The target was flavoredoxin from Eubacteriales.

Target sequence: MNQLDYTDKMDLVTRQLGNGGVFLNTGSLDAPNTMTIGWGSVGVYWGKPVFVVMVRYSRHSFKAINEMKNFTVSIPLHDMKKELGYCGTRTGREGNKFAACGLTAEAAQSVTAPIVGECELHYECKVIAKQSMEPTLVCPDILQRYYGDGDFHTYFYGEIVNCYEK

Starting nanobody, numbered sequentially along the chain: QVQLQESGGGLVQAGGSLRLSCAASGNIRSFAFMGWYRQAPGKEREFVAGIFDDDDTFYADSVKGRFTISRDNAKNTVYLQMNSLKPEDTAVYYCAVLENLGGFDFGHFDYWGQGTQVTVSS

Modelled complex:
């Protein structure tokens, strides 16, 4: 395990988000949940390192993040396209996606949300803010393409409290 | 302006076979992923099968071993061969396309077809 500064692998995070996605993990080790996300960012907000993730309010992860106030992001640094696609094409209400996707839930170091054991790079986050989308403030093309059904994202601002490579 | 056109649906007896096609036309330059979803009356749309631009495939557990997805890259067409059909396979089947992998977001693909009905009688 190699402890990292939050900036050390930001390029790999952004590249992987754009190339099949990463795992957003919620819940706890005894009731784990995961979903694939392809949109997000790492940056500085309120003087803190922050991982911003977007979750539609209809997702199981939405409820879990609101209740637990923490999450992890697990980034594969090897080919996990099938697992990402499987998690990204199924609903969270189908139960434990770790088992369904052939993934191993492991304990995080600093938060209650688990990590994906098969992934190399992990960000452990505590929620410090969230923001609902205001539809009238979003470009009409984006609204039409991604929000025609009214299932908007909420932005969750996760202070990065631990970052490491396994 | 990409249009997806499904074909090959219909009525079939249990144990039978159907082959669905989905052709993408218009200004699509390439696709990272094409797939099939289905929706039975009163149920949510569910994933069936998908194929990546490198021909890697994956399937819902309920159809593994019975359904095969394939594609013709030159025609931007994906096919779904459905064998050993069961009444529970009855649904409207939708084709979906994702141009770039960074857009993975369950159920929100770049383009969707209008759907084709598959009805499996016992």

Binding was never measured, and all structures and outcomes described here were computed by structure prediction.

## Round 1: Glu99→Pro

Glu99, in the binder's CDR3, only grazed target Arg145. For the Glu99→Pro variant, binding was expected to be weaker than that of the parent sequence, which was retained. Proline made no stable target contact, and the salt bridge from binder Glu44 to target Arg93 disappeared, as did packing of binder Asp56 on target Lys82. Its constrained backbone may have disturbed the base of the loop.

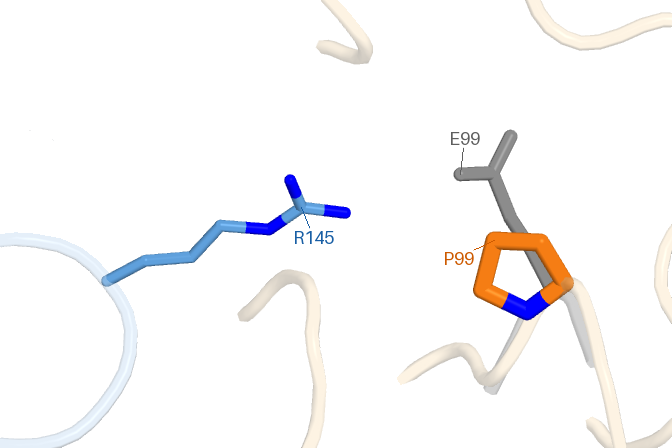
Glu99→Pro beside target Arg145, with the old side chain gray, the new one orange and target residues blue. Here and below, any dashes link polar atoms that lie close in one sampled model; the text follows the consensus of the predictions, so the two can differ.

## Round 2: Glu99→Lys + Phe106→Gln + His108→Tyr + Phe109→Thr

Within CDR3, Phe106 lay against target Arg59 and Gly88 through Thr91, and His108 hydrogen-bonded to target Arg56 and Asp149. Glu99 and Phe109 brushed target Arg145 and Thr89, respectively. The substitutions amounted to a predicted setback and were discarded. The variant could not be placed reliably, and no single change could be blamed.

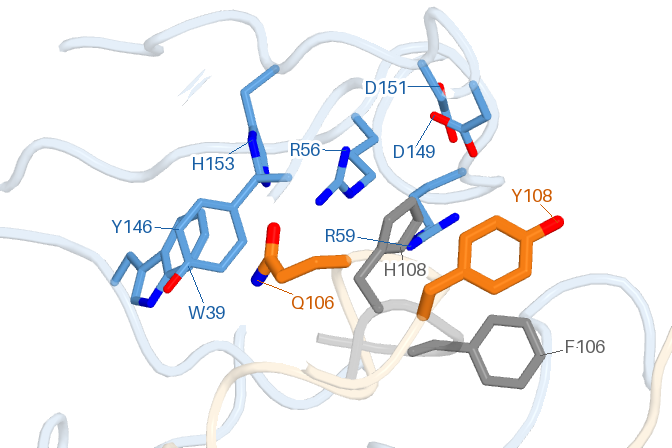
Phe106→Gln + His108→Tyr, overlaid on the parent pose, near target Arg56, Arg59 and Asp149.

## Round 3: Phe106→Leu

Besides its packing, binder Phe106 formed main-chain hydrogen bonds to target Arg59 and Gly88. Following Phe106→Leu, the binder was predicted to bind about as tightly as the parent sequence, which stayed in place. Leucine kept the Gly88 bond and most of the packing but lost the Arg59 bond and Thr91, while binder Glu99 gained a salt bridge to target Arg145. An aromatic ring appeared unnecessary here.

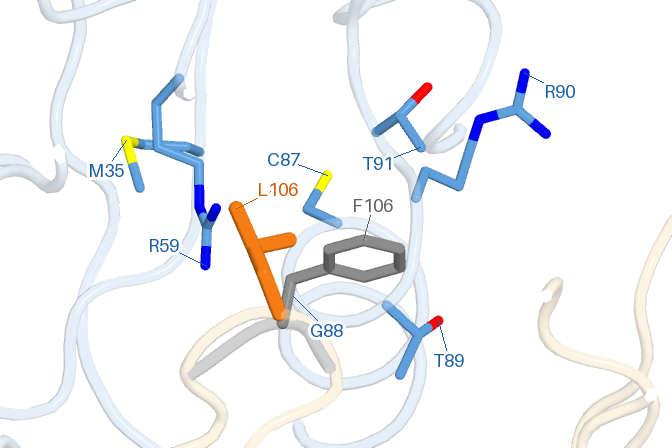
Phe106→Leu among target Arg59, Gly88, Thr89 and Arg90.

## Round 4: Glu99→Phe

This round returned to binder Glu99 and its marginal contact with target Arg145. For modelled binding, Glu99→Phe was inconsequential, and it was not adopted. Phenylalanine found no lasting partner, although the backbone of binder Thr57 gained a hydrogen bond to target Lys82. The tolerance suggested that proline's penalty had arisen from its geometry rather than the loss of charge.

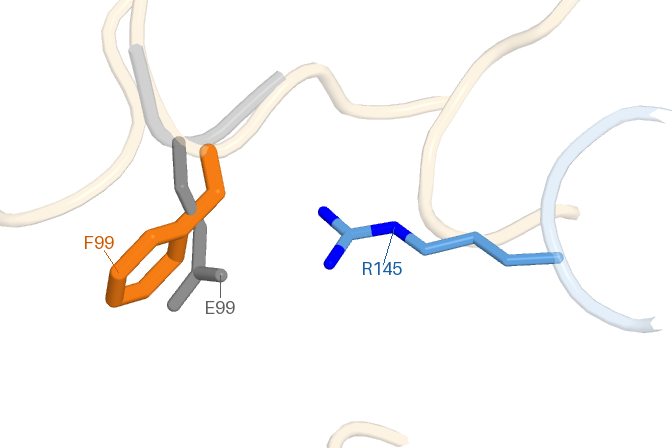
Glu99→Phe beside target Arg145.

## Round 5: Asp53→Thr + Asp54→Thr + Gly103→Val + Phe104→Leu

In CDR2, Asp54 formed a salt bridge with target Lys81, which Asp53 skimmed. In CDR3, Gly103 brushed target Trp39 and Phe104 rested on target Gly85. The combination seemed to hurt predicted binding severely and was rejected. No dependable binding geometry emerged. Removing acidic groups near Lys81 was one plausible cause, though untested on its own.

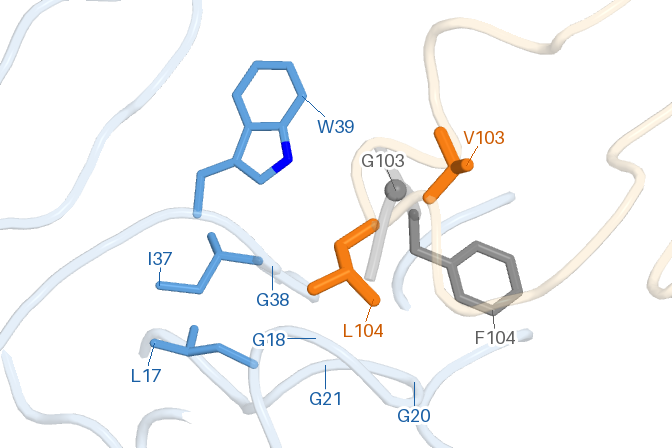
Gly103→Val + Phe104→Leu near target Gly20, Gly38 and Trp39.

## Round 6: Phe58→Ile

CDR2 residue Phe58 lay across target Gly85, Tyr86 and Thr89, on a helical surface. The Phe58→Ile variant was expected to bind more strongly and became the parent sequence. Isoleucine kept Gly85 and Tyr86 but exchanged Thr89 for Lys82. New salt bridges joined binder Asp56 to target Lys81 and binder Asp61 to target Arg90, while binder Leu101 left target Gly20. The more compact side chain probably let the neighboring acidic residues reach their partners.

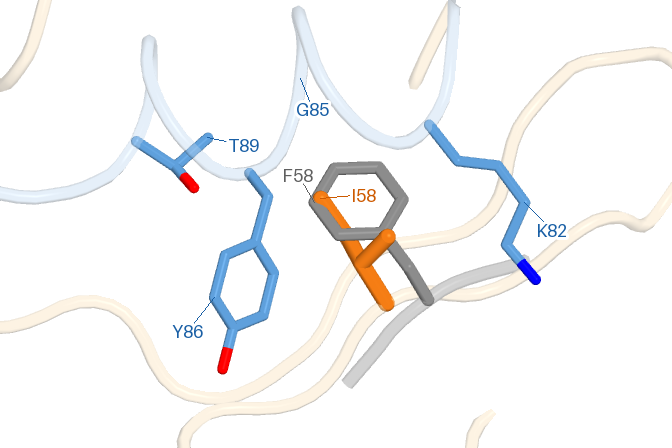
Phe58→Ile against target Lys82, Gly85, Tyr86 and Thr89.

## Round 7: Gly107→Asn

Gly107, in CDR3, had no persistent contact with the target. Gly107→Asn was a predicted improvement and was carried forward. Asparagine made no steady contact either, but binder His108 gained a hydrogen bond to target Arg59 and packing on Asp151, and binder Leu101 returned to target Gly20. The benefit was presumably indirect, with the loss of a flexible glycine helping to organize the loop.

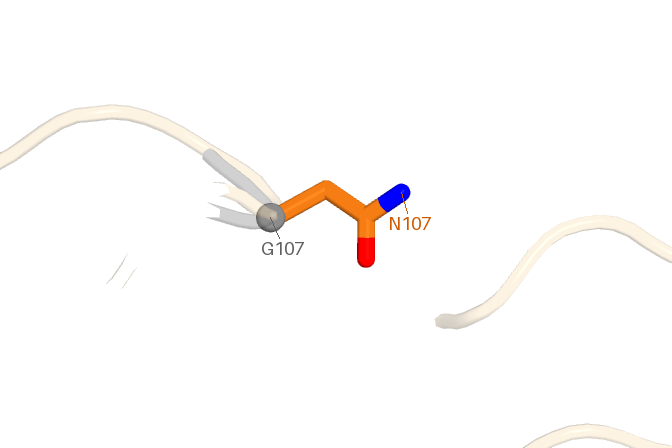
Gly107→Asn, with no target residue close enough to be drawn.

## Round 8: Ile58→Trp

Binder Ile58 sat against target Lys82, Gly85 and Tyr86. With Ile58→Trp, the binder was predicted to bind far less tightly, so isoleucine was kept. Tryptophan preserved those contacts and added Thr89. However, binder Asp56 switched its salt bridge from target Lys81 to Lys82, and binder His108 lost its hydrogen bond to target Arg59. The bulky ring apparently gained surface at the expense of the surrounding polar interactions.

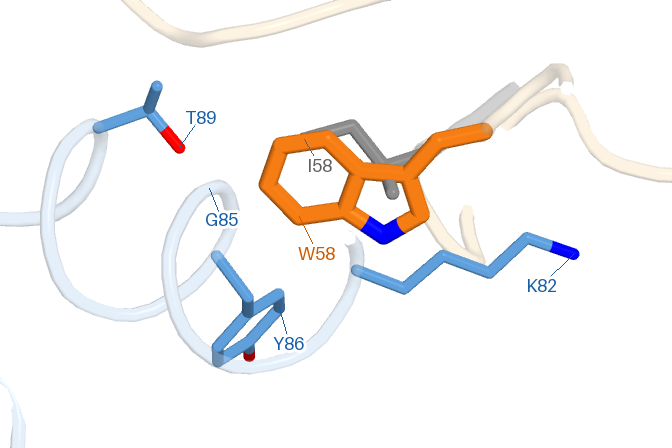
Ile58→Trp against target Lys82, Gly85, Tyr86 and Thr89.

## Round 9: Gly103→Pro

Gly103 of CDR3 made no consistent target contact in the parent sequence. Gly103→Pro was harmful to computed binding and was set aside. Proline packed on target Ile37 and Gly38, and binder Asn107 reached target Arg56 and Arg145. Yet binder Phe106 lost its main-chain bonds to target Arg59 and Gly88, and binder Glu99 lost a salt bridge to target Arg145. With these particular neighbors, stiffening the loop seemed to cost more than it returned.

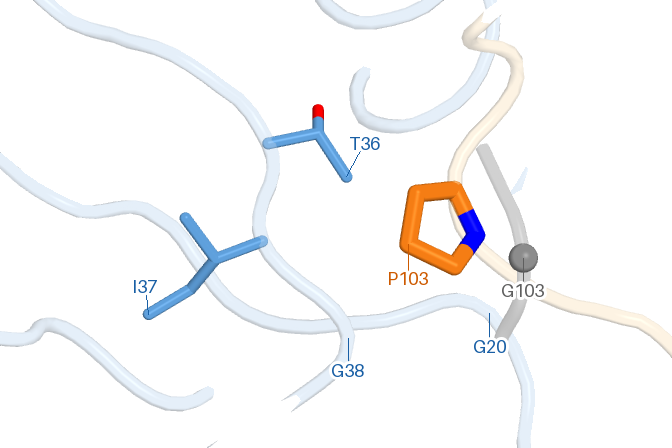
Gly103→Pro near target Thr36, Ile37 and Gly38.

## Round 10: Gly102→Tyr + Phe104→His + Asp105→Tyr + His108→Glu

In CDR3, Gly102 skirted the target loops around Gly18 and Trp39, and Phe104 covered target Gly85 and Thr89. Asp105 paired with target Arg56 and Arg59, while His108 hydrogen-bonded to target Arg59 and Asp149. This set appeared to damage predicted binding heavily and was dropped. The binder shifted, with Tyr102 meeting target Gly18 and Trp39 and Tyr105 meeting target Thr36, while His104 and Glu108 made only glancing contact. Loss of the polar network around the arginines probably contributed.

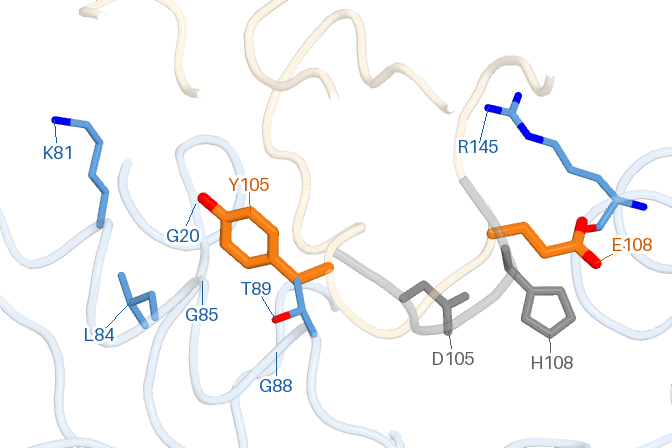
Asp105→Tyr + His108→Glu, with the old binder overlaid on the new pose and target Lys81, Gly85, Thr89 and Arg145 drawn.

## Round 11: Asp54→Glu + Asp56→Gln + Gly102→Ile + Asp105→Asn

Binder Asp54 and Asp56 both formed salt bridges to target Lys81, as Asp105 did to target Arg56 and Arg59. Binder Gly102 lay lightly against the target's Gly18 and Trp39 loops. Binding of this variant was expected to be much weaker, and the parent sequence stood. Its placement was too uncertain to assign contacts, but neutralizing acidic residues at both basic sites was a likely liability.

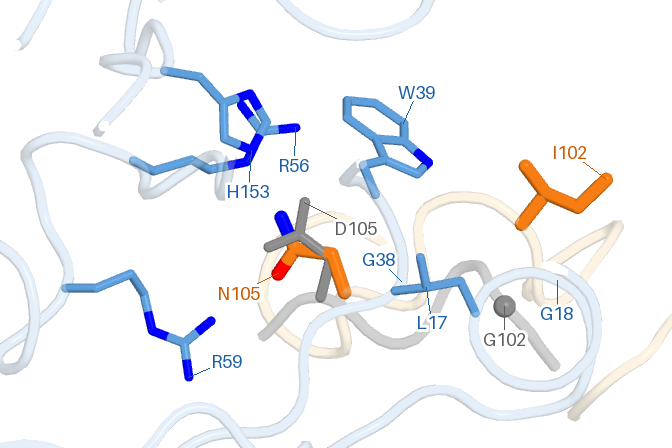
Gly102→Ile + Asp105→Asn near target Gly18, Trp39, Arg56 and Arg59.

## Round 12: Asp110→Gly

Asp110, near the end of CDR3, formed a salt bridge with target Arg145. Asp110→Gly represented a predicted setback and was not kept. Glycine scarcely reached the arginine. New packing of binder Tyr111 on Arg145 and a hydrogen bond from binder Gly102 to target Trp39 apparently could not replace the charge pair.

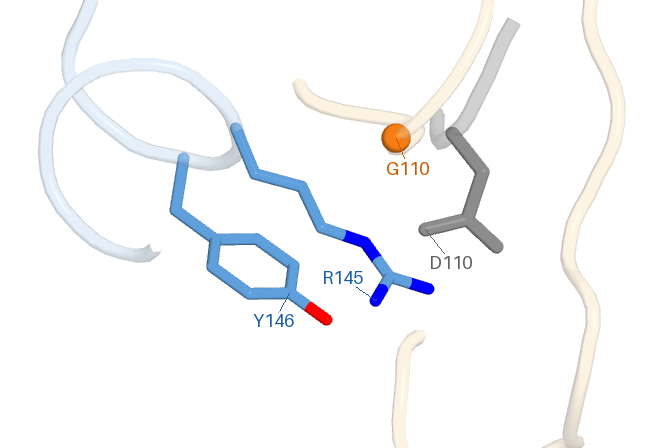
Asp110→Gly beside target Arg145 and Tyr146.

## Round 13: Ile58→Val

Ile58 of CDR2 still spanned target Lys82, Gly85 and Tyr86. After Ile58→Val, the binder was modelled as binding far less tightly, and the substitution was rejected. Valine packed only on Tyr86. Binder Asp56 lost its salt bridge to target Lys81, and binder His108 left target Asp151. Since phenylalanine and tryptophan had also fared worse than isoleucine, the site seemed to tolerate only a narrow range of sizes.

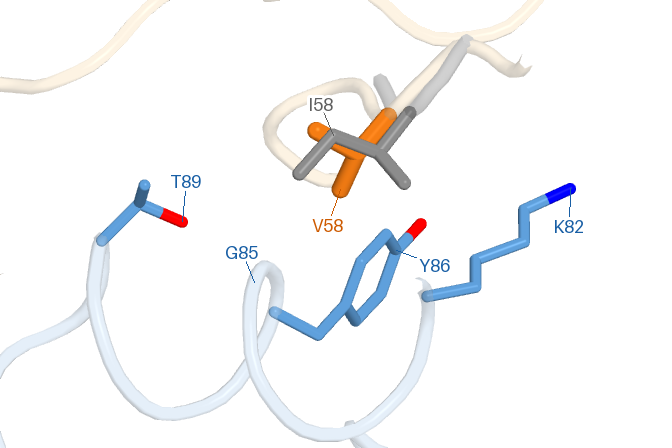
Ile58→Val near target Lys82, Gly85, Tyr86 and Thr89.

## Round 14: Phe52→Ala + Ile58→Met + Leu101→Thr + Phe106→Val

Binder Phe52 and Ile58 covered the target surface from Lys81 to Tyr86. Binder Leu101 touched target Asn19 and Gly20, and Phe106 lay on target Arg59 and Thr89 through Thr91. Together the substitutions were very harmful to predicted binding and were abandoned. No credible pose was obtained. Too much nonpolar packing may have been removed at once, although the individual effects could not be separated.

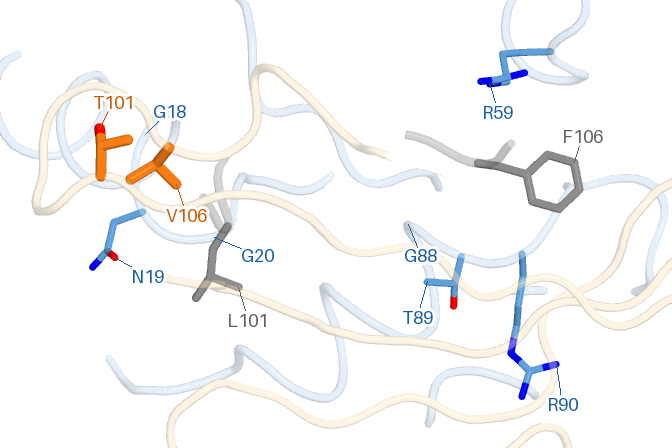
Leu101→Thr + Phe106→Val, overlaid on the parent pose, near target Asn19, Gly20, Arg59 and Thr89.

## Round 15: Phe33→Trp + Phe52→Ser + Ile58→Arg + Tyr59→Arg

Phe33 in CDR1 grazed target Thr89. In CDR2, Phe52 rested on target Lys81 and Lys82, Ile58 on target Lys82, Gly85 and Tyr86, and the Tyr59 backbone hydrogen-bonded to target Arg90. These changes seemed to impair computed binding greatly and were not retained. The binder's position was left unresolved. Introducing arginines opposite an already basic surface may have added repulsion to a loss of packing.

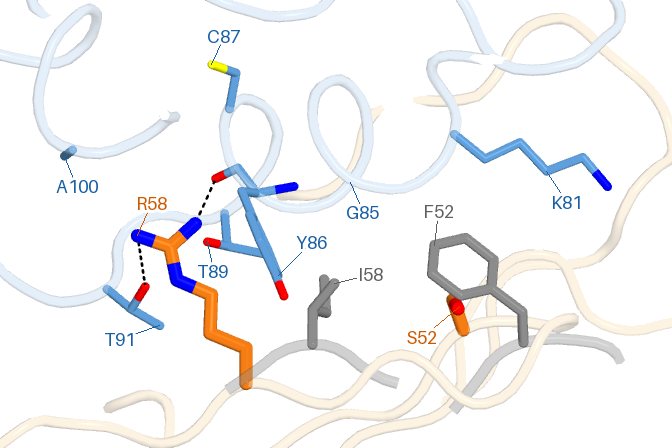
Phe52→Ser + Ile58→Arg near target Lys81, Gly85, Tyr86 and Thr89.

## Round 16: Phe52→Tyr + Ile58→Leu + Leu101→Asn + Phe104→Leu

Binder Phe52 and Ile58 shared target Lys82, while Leu101 contacted target Asn19 and Gly20, and Phe104 contacted target Gly85 and Thr89. Far weaker binding was expected for this variant, leaving the parent sequence unchanged. In a shifted pose, Leu58 kept isoleucine's partners and Tyr52 hydrogen-bonded to the backbone of target Lys81. Asn101 left its former partners, Leu104 moved to target Gly20, and binder Asp105 lost its salt bridge to target Arg59. The contacts thus pointed tentatively to disruption of CDR3.

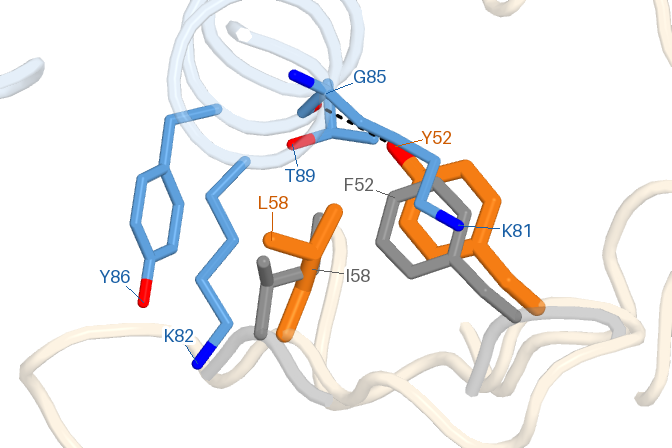
Phe52→Tyr + Ile58→Leu near target Lys81, Lys82, Gly85 and Tyr86.

## Round 17: Asp105→Asn

Asp105 of CDR3 bridged target Arg56 and Arg59. The prediction for Asp105→Asn was a setback, and aspartate was retained. Asparagine left both arginines for target Gly38 as the pose changed, and binder Phe104 moved from target Gly85 to the Gly18–Gly20 loop. Because the two side chains are similar in size, the negative charge was probably what had anchored this part of the binder.

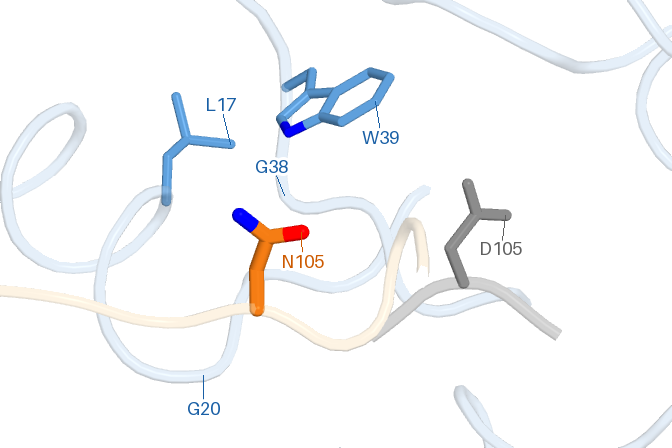
Asp105→Asn, with the old binder overlaid on the new pose, near target Gly20, Gly38 and Trp39.

## Round 18: Asn100→Thr + Gly103→Pro + Phe104→Trp + Phe106→Val

In CDR3, Asn100 brushed target Gly18, and Gly103 had no regular partner. Phe104 lay on target Gly85 and Thr89, and Phe106 engaged target Arg59 and Gly88 through Thr91. Following these substitutions, the binder was predicted to bind more tightly, and they were adopted.

The pose shifted. Trp104 spread over target Thr36, Leu84, Gly85, Gly88 and Thr89 and hydrogen-bonded to the backbone of target Gly20, while Pro103 packed on target Gly38 and Trp39. Thr100 and Val106 made no stable contacts. The gain came even though binder Asp54 and Asp56 approached the like-charged target Asp79. Glycines leave room on a surface for a broad ring, so tryptophan may have taken over the anchoring role of Phe106. No substitution could be credited alone, however, and Gly103→Pro had been unfavorable by itself.

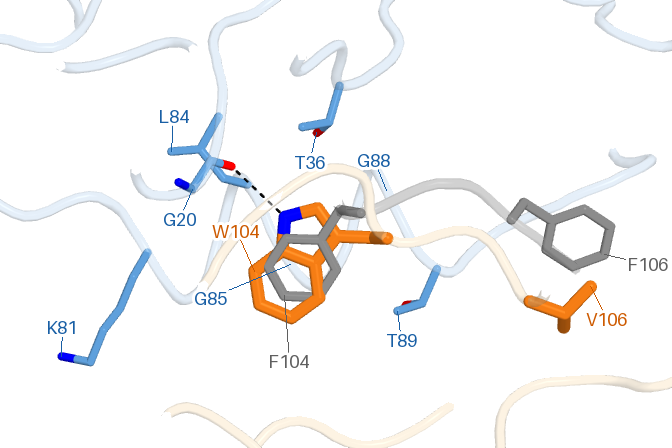
Phe104→Trp + Phe106→Val near target Gly20, Thr36, Leu84, Gly85, Gly88 and Thr89.

## The resulting design

The best design carried Phe58→Ile + Asn100→Thr + Gly103→Pro + Phe104→Trp + Phe106→Val + Gly107→Asn. It was predicted to bind far better than the starting nanobody, with a confidently modelled interface.

Final sequence: QVQLQESGGGLVQAGGSLRLSCAASGNIRSFAFMGWYRQAPGKEREFVAGIFDDDDTIYADSVKGRFTISRDNAKNTVYLQMNSLKPEDTAVYYCAVLETLGPWDVNHFDYWGQGTQVTVSS

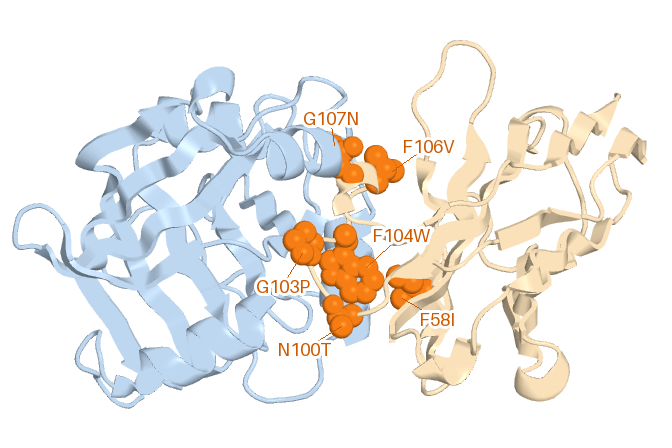
The final complex, with the target pale blue, the binder pale orange and side chains differing from the start as orange spheres.

## What the target required

The predictions favored acidic binder residues opposite the target's basic ones: Asp54 and Asp56 at Lys81, Asp61 at Arg90, Asp105 at Arg56 and Arg59, and Asp110 at Arg145. The evidence was most direct for Asp105 and Asp110, each of which was removed singly.

Shape mattered on the target's helical surface. Isoleucine was preferred at binder position 58, alongside Phe52 on target Lys81 and Lys82 and framework Phe47 on target Thr89. In CDR3, the best model placed Leu101 on target Gly20 and paired Pro103 with Trp104, whose ring covered target Gly85 and Gly88. Asparagine was favored over glycine at binder position 107 and finally hydrogen-bonded to target Asp149, while binder His108 packed on target Trp39 and Tyr146. Binder position 106 did not need to be aromatic.

The predictions argued against removing the binder's paired negative charges, against valine or aromatic rings at position 58, and against proline at position 99. Proline at position 103 was favored only together with other changes in its loop.